Student: The starting design is a nanobody against a Dabb family protein from Ahrensia kielensis.

Target: MPQIEHCVFFKRAIKVSDNEIAKVMEKLASITERLNGASNFRSGTNISPEGLHQNFLDGFIIQFDDVAARDAYLVDDEHKLAGAMLVELINGGVDGLIVFDLPIISA

Binder: QVQLVESGGGLVQVGGSLRLSCVVSGSIDKLLLMGWYRQAPGKRREMVADIPLYLPPTYAGSVKGRFTISRDNAKKTSYLQMNNVKPEDTGVYYCRLYNEGEYWGQGTQVTVSS

Backbone model:
């Protein structure tokens, strides 16, 4: 079964500080360390000069061993809370959020 | 002081419908994660449904397709619409709010009779 890169990109709301984003990112990193089959939490901001970001300038990525690990994360109580905390920091609610799960397929 | 008050419980026939409401009051600005749990006699309290602010709800497998959780943020209220109820749905239903702390209501009894 393929590993999954869970990619989340979002539009930060006006007046939201780097510290407010970092607090939620730290919570997500802690969740990633706790859950079996979750690893490699990474977060950051866009540095592409191409201007093709559609204003989704912040994001994070979590690696999951398989679909079962990803599903366990989705129903996790602390993840649900972190999700609500994140949406409060997002411009446009769910319209300012992209969630993209990539199954990693080796040639 | 944060207070959760459930209403709408009672007796319902198998296959019937019931709607539960939970009103949140007190000095709390945003309701991040609202949910409904239930406890049958002699069993652990279990999640029935929850709904994060602005995000899709989740359901326990045993109620999926029959129950619907919703929320009215302006009224600080969550709702649990229970359709096609079964005897195993009998129990005390508790409203939960998970913010920077966990808050519970006093519970409302739902009894499914044949």
């Amino acid at each position: 079964m393929p590993q999954i890169e869970h990619c989340v990109f979002f539009k930060r709301a006006i007046k939201v500080s780097d510290n407010e984003i970092a607090k939620v990112m730290e919570k997500l990193a802690s969740i990633t360390e706790r859950l079996n089959g979750a690893s490699n939490f990474r977060s950051g901001t866009n540095i592409s000069p191409e201007g093709l970001h559609q204003n989704f300038l912040d994001g994070f990525i979590i690696q999951f061993d398989d679909v079962a690990a990803r599903d366990a994360y989705l129903v996790d109580d602390e993840h649900k809370l972190a999700g609500a905390m994140l949406v409060e920091l997002i411009n446009g609610g769910v319209d300012g959020l992209i969630v993209f799960d990539l199954p990693i397929i080796s040639a | 002081q944060v207070q959760l008050v459930e209403s709408g419980g009672g007796l319902v026939q198998v296959g019937g419908s019931l709607r539960l409401s939970c009103v949140v009051s007190g000095s709390i600005d945003k309701l991040l994660l609202m949910g409904w749990y239930r406890q049958a006699p002699g069993k652990r309290r279990e999640m029935v449904a929850d709904i994060p602010l602005y995000l899709p709800p989740t359901y326990a497998g045993s109620v999926k397709g029959r129950f619907t959780i919703s929320r009215d943020n302006a009224k600080k209220t969550s709702y649990l619409q229970m359709n096609n109820v079964k005897p195993e749905d009998t129990g005390v239903y508790y409203c939960r709010l998970y913010n920077e702390g966990e808050y519970w209501g006093q519970g409302t009894q739902v009894t499914v009779s044949s």

With each chain numbered sequentially, how does it sit?

Tutor: All three CDRs meet a helical stretch of the target. Binder Lys30, Asp50 and Arg96 form salt bridges with target Glu88, Lys80 and Asp77, respectively, while leucines and tyrosines pack along the surface. Every structure and outcome here is computed, with no experimental confirmation.

Student: Binder Lys30 pairs with target Glu88, Tyr54 rests on target Val87, and Leu55 on Gly83 and Val87. Does the p.Lys30His, p.Tyr54Trp, p.Leu55Asn variant lose affinity?

Tutor: Yes, predicted affinity falls sharply. No reliable pose emerges. Weakening a salt bridge while making a nonpolar contact polar may be responsible, but the substitutions cannot be separated.

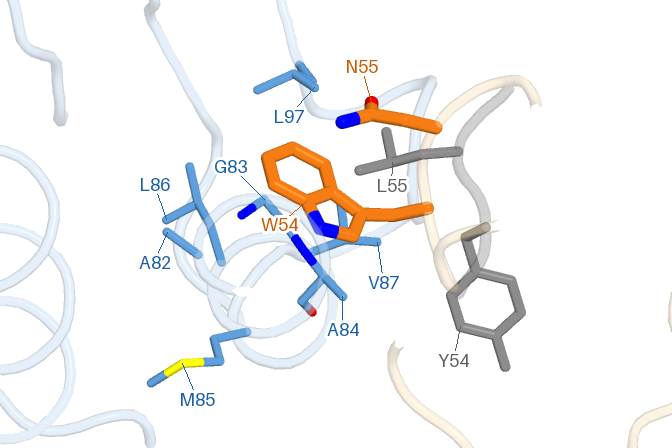
Binder p.Tyr54Trp and p.Leu55Asn are overlaid on the parent's pose near target Gly83 and Val87, with old side chains gray, new ones orange and target residues blue. Only one of the repeated predictions is pictured each time, with dashes for its possible hydrogen bonds; the text counts only contacts that most of the models share.

Student: Binder Leu33 lies against target Lys80, Pro52 grazes Lys80 and Ala84, and Leu53 meets Glu88. What would you anticipate from p.Leu33Ile, p.Pro52Gly and p.Leu53Tyr?

Tutor: A steep predicted decline. The placement becomes uncertain, so contacts cannot explain it, though glycine might loosen CDR2.

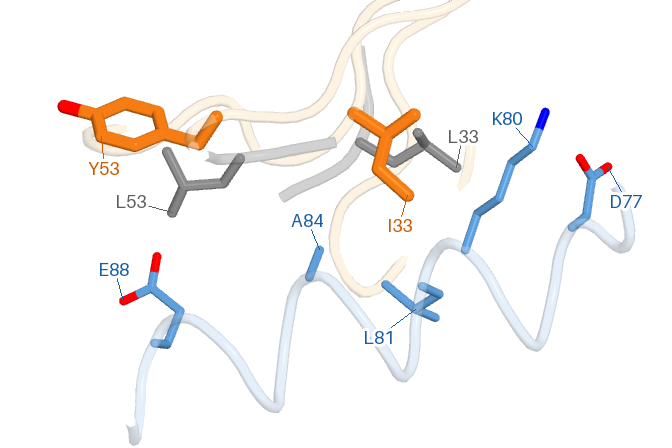
Binder p.Leu33Ile and p.Leu53Tyr are shown near target Lys80 and Glu88.

Student: Take Leu53 alone, in CDR2 against target Glu88. Does p.Leu53Pro bind better or worse than the parent, our best design so far?

Tutor: Worse, by prediction. Proline settles on target Ala84 instead, and binder Tyr98 loses its hydrogen bond to target Glu78. The short, rigid ring probably shifts how the binder sits.

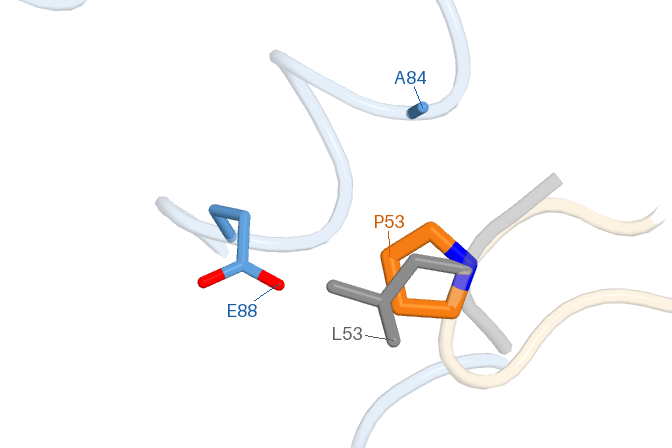
Binder p.Leu53Pro is shown with target Ala84 and Glu88.

Student: Binder Tyr54 covers target Val87, Arg96 pairs with Asp77, and Asn99 brushes Leu81. Would p.Tyr54Phe, p.Arg96Val and p.Asn99Phe be a step backward?

Tutor: Yes, modelled binding worsens greatly, with no dependable pose. Valine cannot make arginine's salt bridge, which is one plausible cause.

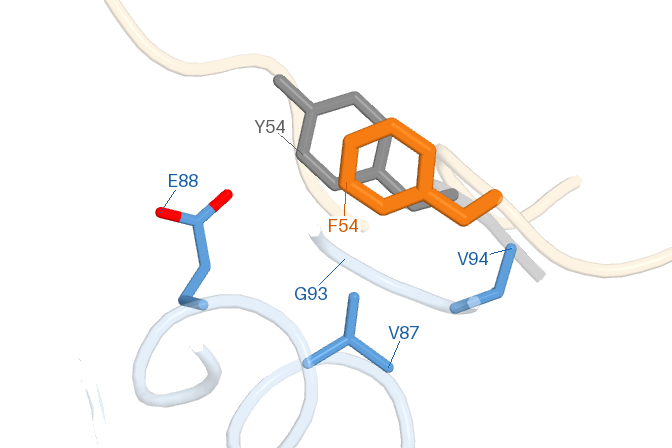
Binder p.Tyr54Phe is shown near target Val87 and Glu88.

Student: Back to Leu53 and its contact with target Glu88. Can I order p.Leu53Gln without worrying about binding?

Tutor: No, binding is expected to drop. Glutamine only skims target Ala84, Val87 and Glu88. Taken with proline, this suggests the position benefits from both leucine's reach and its nonpolar bulk.

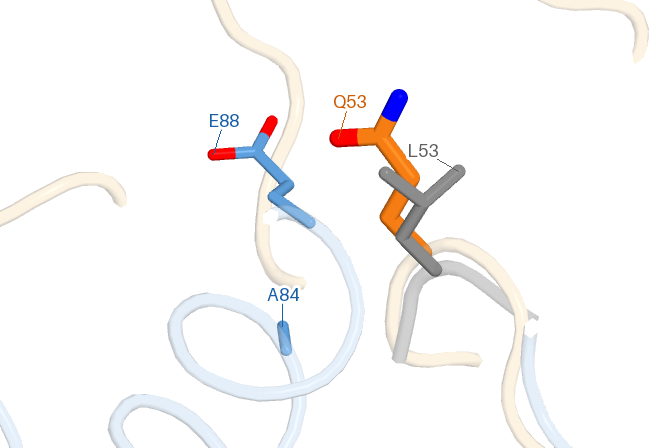
Binder p.Leu53Gln is shown with target Ala84 and Glu88.

Student: Binder Leu33, in CDR1, leans on target Lys80. Does p.Leu33Asp lose affinity?

Tutor: Yes, computed affinity is lower. Aspartate forms a salt bridge with Lys80 but also sits near the target's negative Asp77. Repulsion, and the cost of stripping water from a charge, probably outweigh the new pairing.

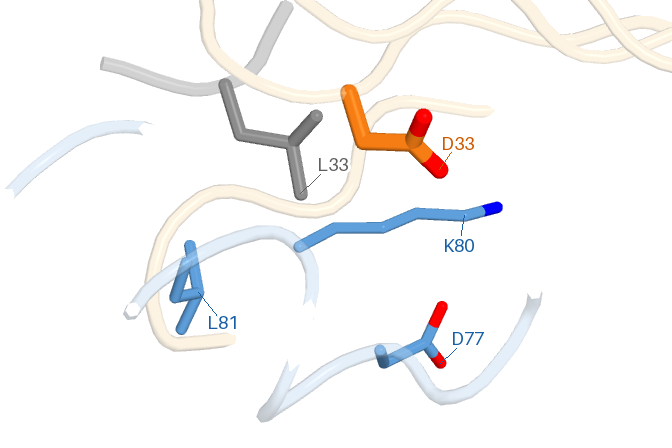
Binder p.Leu33Asp is shown with target Asp77, Lys80 and Leu81.

Student: Binder Leu55, in CDR2, covers target Gly83 and Val87. What would you anticipate from p.Leu55Trp?

Tutor: A predicted decline. Tryptophan keeps both contacts, reaches target Leu97 and hydrogen-bonds to the Gly83 backbone. These added contacts leave the loss unexplained.

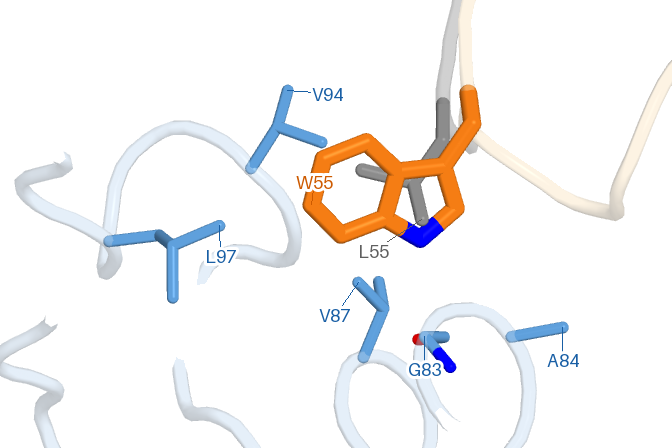
Binder p.Leu55Trp is shown with target Gly83, Val87 and Leu97.

Student: Binder Leu32, in CDR1, touches target Leu81 and Ala84. Is p.Leu32Tyr better or worse than the parent?

Tutor: Better, in the prediction, so it becomes the parent. Tyrosine keeps those contacts, extends to target Met85 and Glu88, and hydrogen-bonds to Glu88. Its ring probably covers the nonpolar patch more fully, while its hydroxyl suits the charged edge.

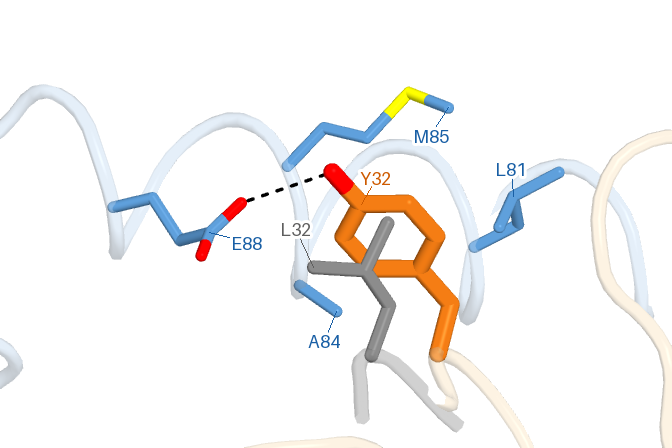
Binder p.Leu32Tyr is shown with target Leu81, Ala84, Met85 and Glu88.

Student: Besides Tyr32 on that patch, binder Tyr54 now touches target Val87 and Glu88, and Tyr98 contacts Asp77, Glu78 and Leu81. Would p.Tyr32Asp, p.Tyr54Lys and p.Tyr98Ser be a step backward?

Tutor: Yes, a long way back in predicted binding, and the pose is unresolved. Replacing three rings with charged or small polar groups probably removes too much packing.

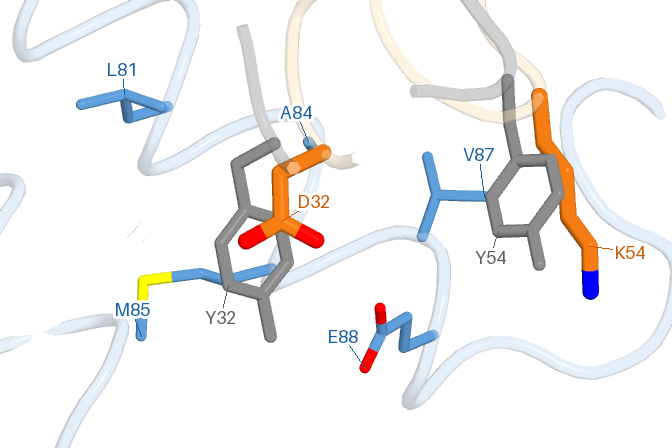
Binder p.Tyr32Asp and p.Tyr54Lys are shown near target Leu81, Met85 and Val87.

Student: In CDR3, Tyr98 packs against those same target residues and hydrogen-bonds to Glu78, while Asn99 and Glu102 make no steady contact. Can I order p.Tyr98Leu, p.Asn99Thr and p.Glu102Asp without worry?

Tutor: Yes, binding is predicted to improve, and all three carry forward. Leucine retains target Asp77 and Leu81, threonine grazes Leu81, and aspartate stays clear. The Glu78 hydrogen bond seems dispensable, but the contacts do not reveal what brings the gain.

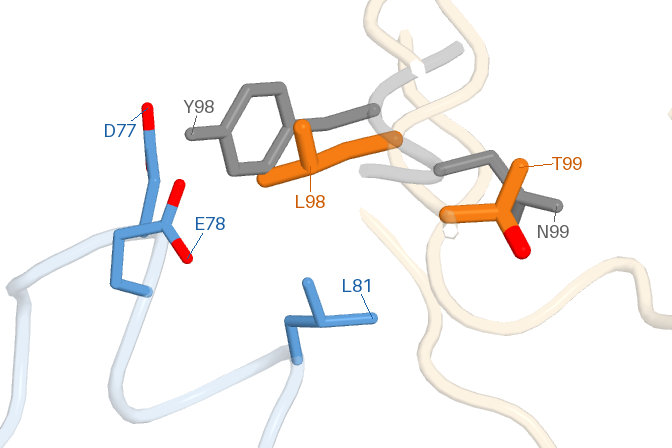
Binder p.Tyr98Leu and p.Asn99Thr are shown with target Asp77, Glu78 and Leu81.

Student: Binder Tyr32 holds the target's Leu81 patch, Leu55 covers Gly83 and Val87, and Leu98 meets Asp77 and Leu81. Does the p.Tyr32Ile, p.Leu55Ile, p.Leu98His variant lose affinity?

Tutor: Yes, heavily, according to the prediction. There is no trustworthy pose to inspect, though isoleucine lacks tyrosine's reach and hydroxyl.

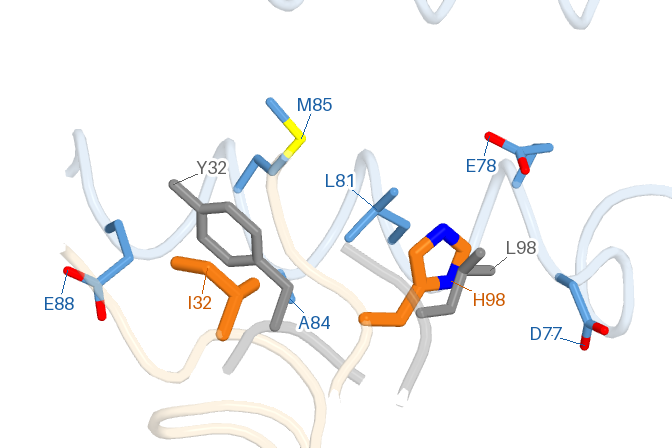
Binder p.Tyr32Ile and p.Leu98His are shown near target Asp77, Leu81 and Met85.

Student: What would you anticipate from p.Tyr32Ile and p.Leu55Ile at those same contacts, this time with p.Arg96Tyr replacing the salt bridge to target Asp77?

Tutor: Another large predicted decline without a settled pose. The shared isoleucines are suspects, but each variant has another change that could hurt.

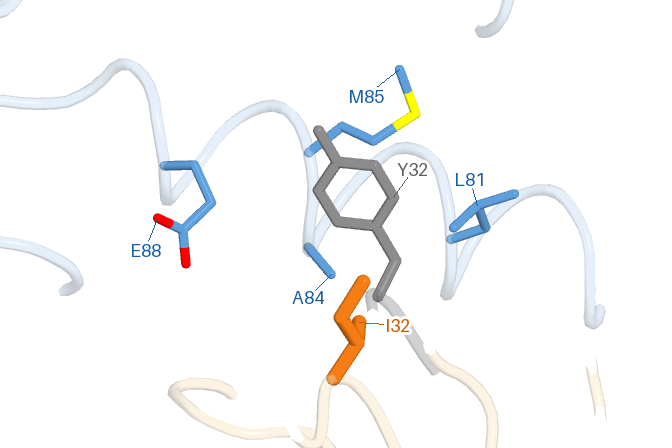
Binder p.Tyr32Ile is shown near target Leu81, Ala84, Met85 and Glu88.

Student: Binder Tyr54 sits on target Val87 and Glu88, while Met34 and Gly101 have no lasting contact. Do p.Met34Leu, p.Tyr54Gly and p.Gly101Asp leave binding better or worse?

Tutor: Better, as modelled, and this is the new parent. Glycine just brushes target Val87 and Val94, and the other two stay out of contact. Binder Leu53 gains packing on target Glu88, while Tyr32 loses its hydrogen bond there. CDR2 may settle more easily, but no single substitution can be credited.

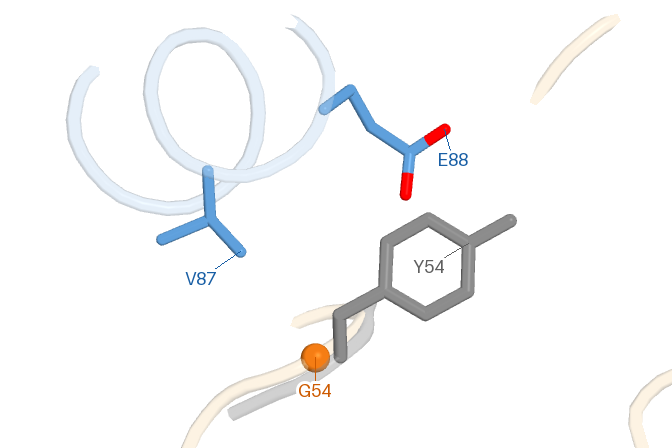
Binder p.Tyr54Gly is shown with target Val87 and Glu88.

Student: Binder Lys30 pairs with target Glu88, Tyr32 covers Leu81, Ala84 and Met85, and Thr58 touches Lys80. Would p.Lys30Arg, p.Tyr32Glu and p.Thr58Pro be a step backward?

Tutor: Yes, predicted binding is much weaker, with no credible pose. Glutamate may suit a nonpolar patch beside target Glu88 poorly, and proline could distort the backbone.

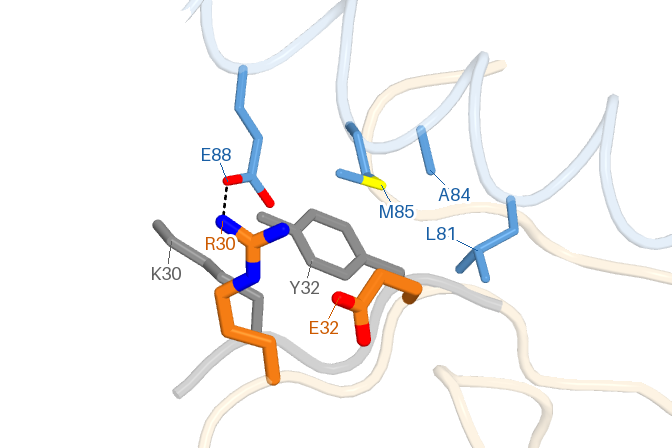
Binder p.Tyr32Glu and p.Lys30Arg are shown near target Leu81, Met85 and Glu88.

Student: Binder Leu33 contacts target Lys80, Gly54 skims Val87 and Val94, and Leu98 meets Asp77 and Leu81. Can I safely order p.Leu33Tyr, p.Gly54Leu and p.Leu98Tyr?

Tutor: No, binding is expected to drop substantially. The tyrosines keep their predecessors' contacts and leucine packs on target Val87, but binder Leu53 loses target Glu88 and Thr58 loses Lys80. The added bulk may displace neighbors.

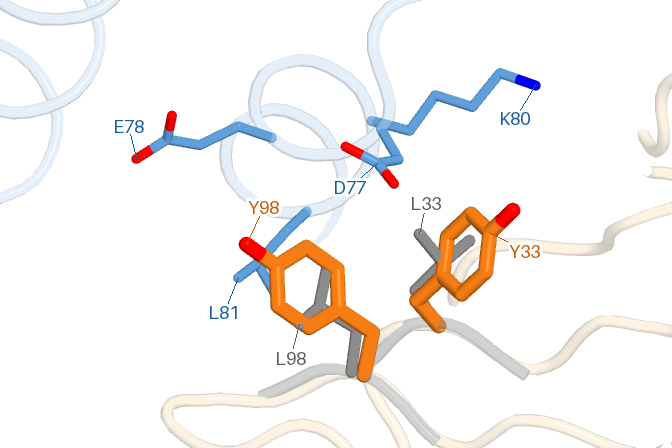
Binder p.Leu98Tyr and p.Leu33Tyr are shown with target Asp77, Lys80 and Leu81.

Student: Binder Tyr32 covers target Leu81, Ala84 and Met85, while Leu33 and Thr58 both touch Lys80. Does the p.Tyr32Phe, p.Leu33Gly, p.Thr58Gln variant lose affinity?

Tutor: Yes, the computed loss is large and the placement unreliable. Disturbing two contacts with Lys80 could explain it, so we cannot conclude that tyrosine's hydroxyl is essential.

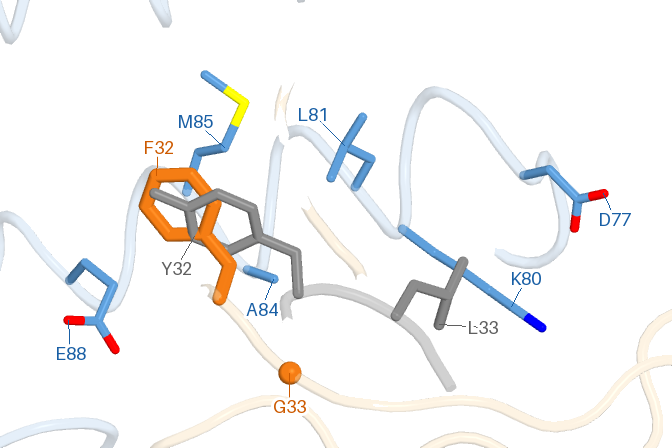
Binder p.Tyr32Phe and p.Leu33Gly are shown near target Lys80, Leu81 and Met85.

Student: Which design is best overall?

Tutor: The one carrying p.Leu32Tyr, p.Met34Leu, p.Tyr54Gly, p.Tyr98Leu, p.Asn99Thr, p.Gly101Asp and p.Glu102Asp. It is predicted to bind far better than the start, with a confidently modelled interface.

Final binder: QVQLVESGGGLVQVGGSLRLSCVVSGSIDKLYLLGWYRQAPGKRREMVADIPLGLPPTYAGSVKGRFTISRDNAKKTSYLQMNNVKPEDTGVYYCRLLTEDDYWGQGTQVTVSS

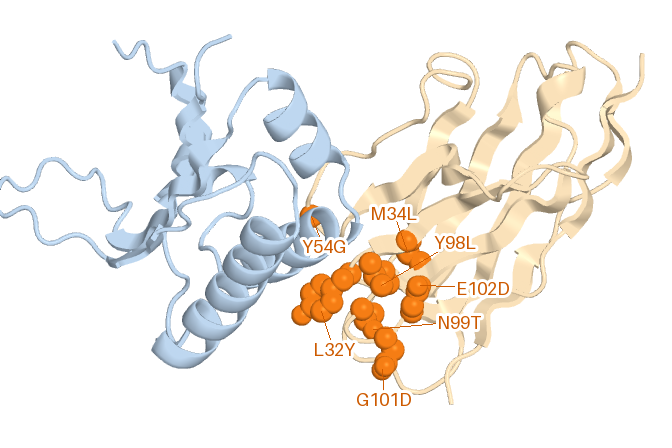
The final complex shows the target in pale blue and the binder in pale orange, with side chains that differ from the start as orange spheres.

Student: What does this target want from a binder?

Tutor: The predictions favor nonpolar packing along its helical surface, supported by complementary charges. Binder Tyr32, the only gain isolated by a single substitution, spreads a ring over target Leu81, Ala84 and Met85. Leucines suit binder position 33 against target Lys80, 53 against Glu88, 55 against Gly83 and Val87, and 98 against Asp77 and Leu81. Position 54 can do without a side chain in this design.

The best design also keeps binder Thr58 on target Lys80, and the salt bridges from binder Lys30, Asp50 and Arg96 to target Glu88, Lys80 and Asp77, though none is tested alone. The predictions argue against an acid at binder position 33, proline or glutamine at 53, and tryptophan at 55. An extra contact or salt bridge is no guarantee of better predicted binding.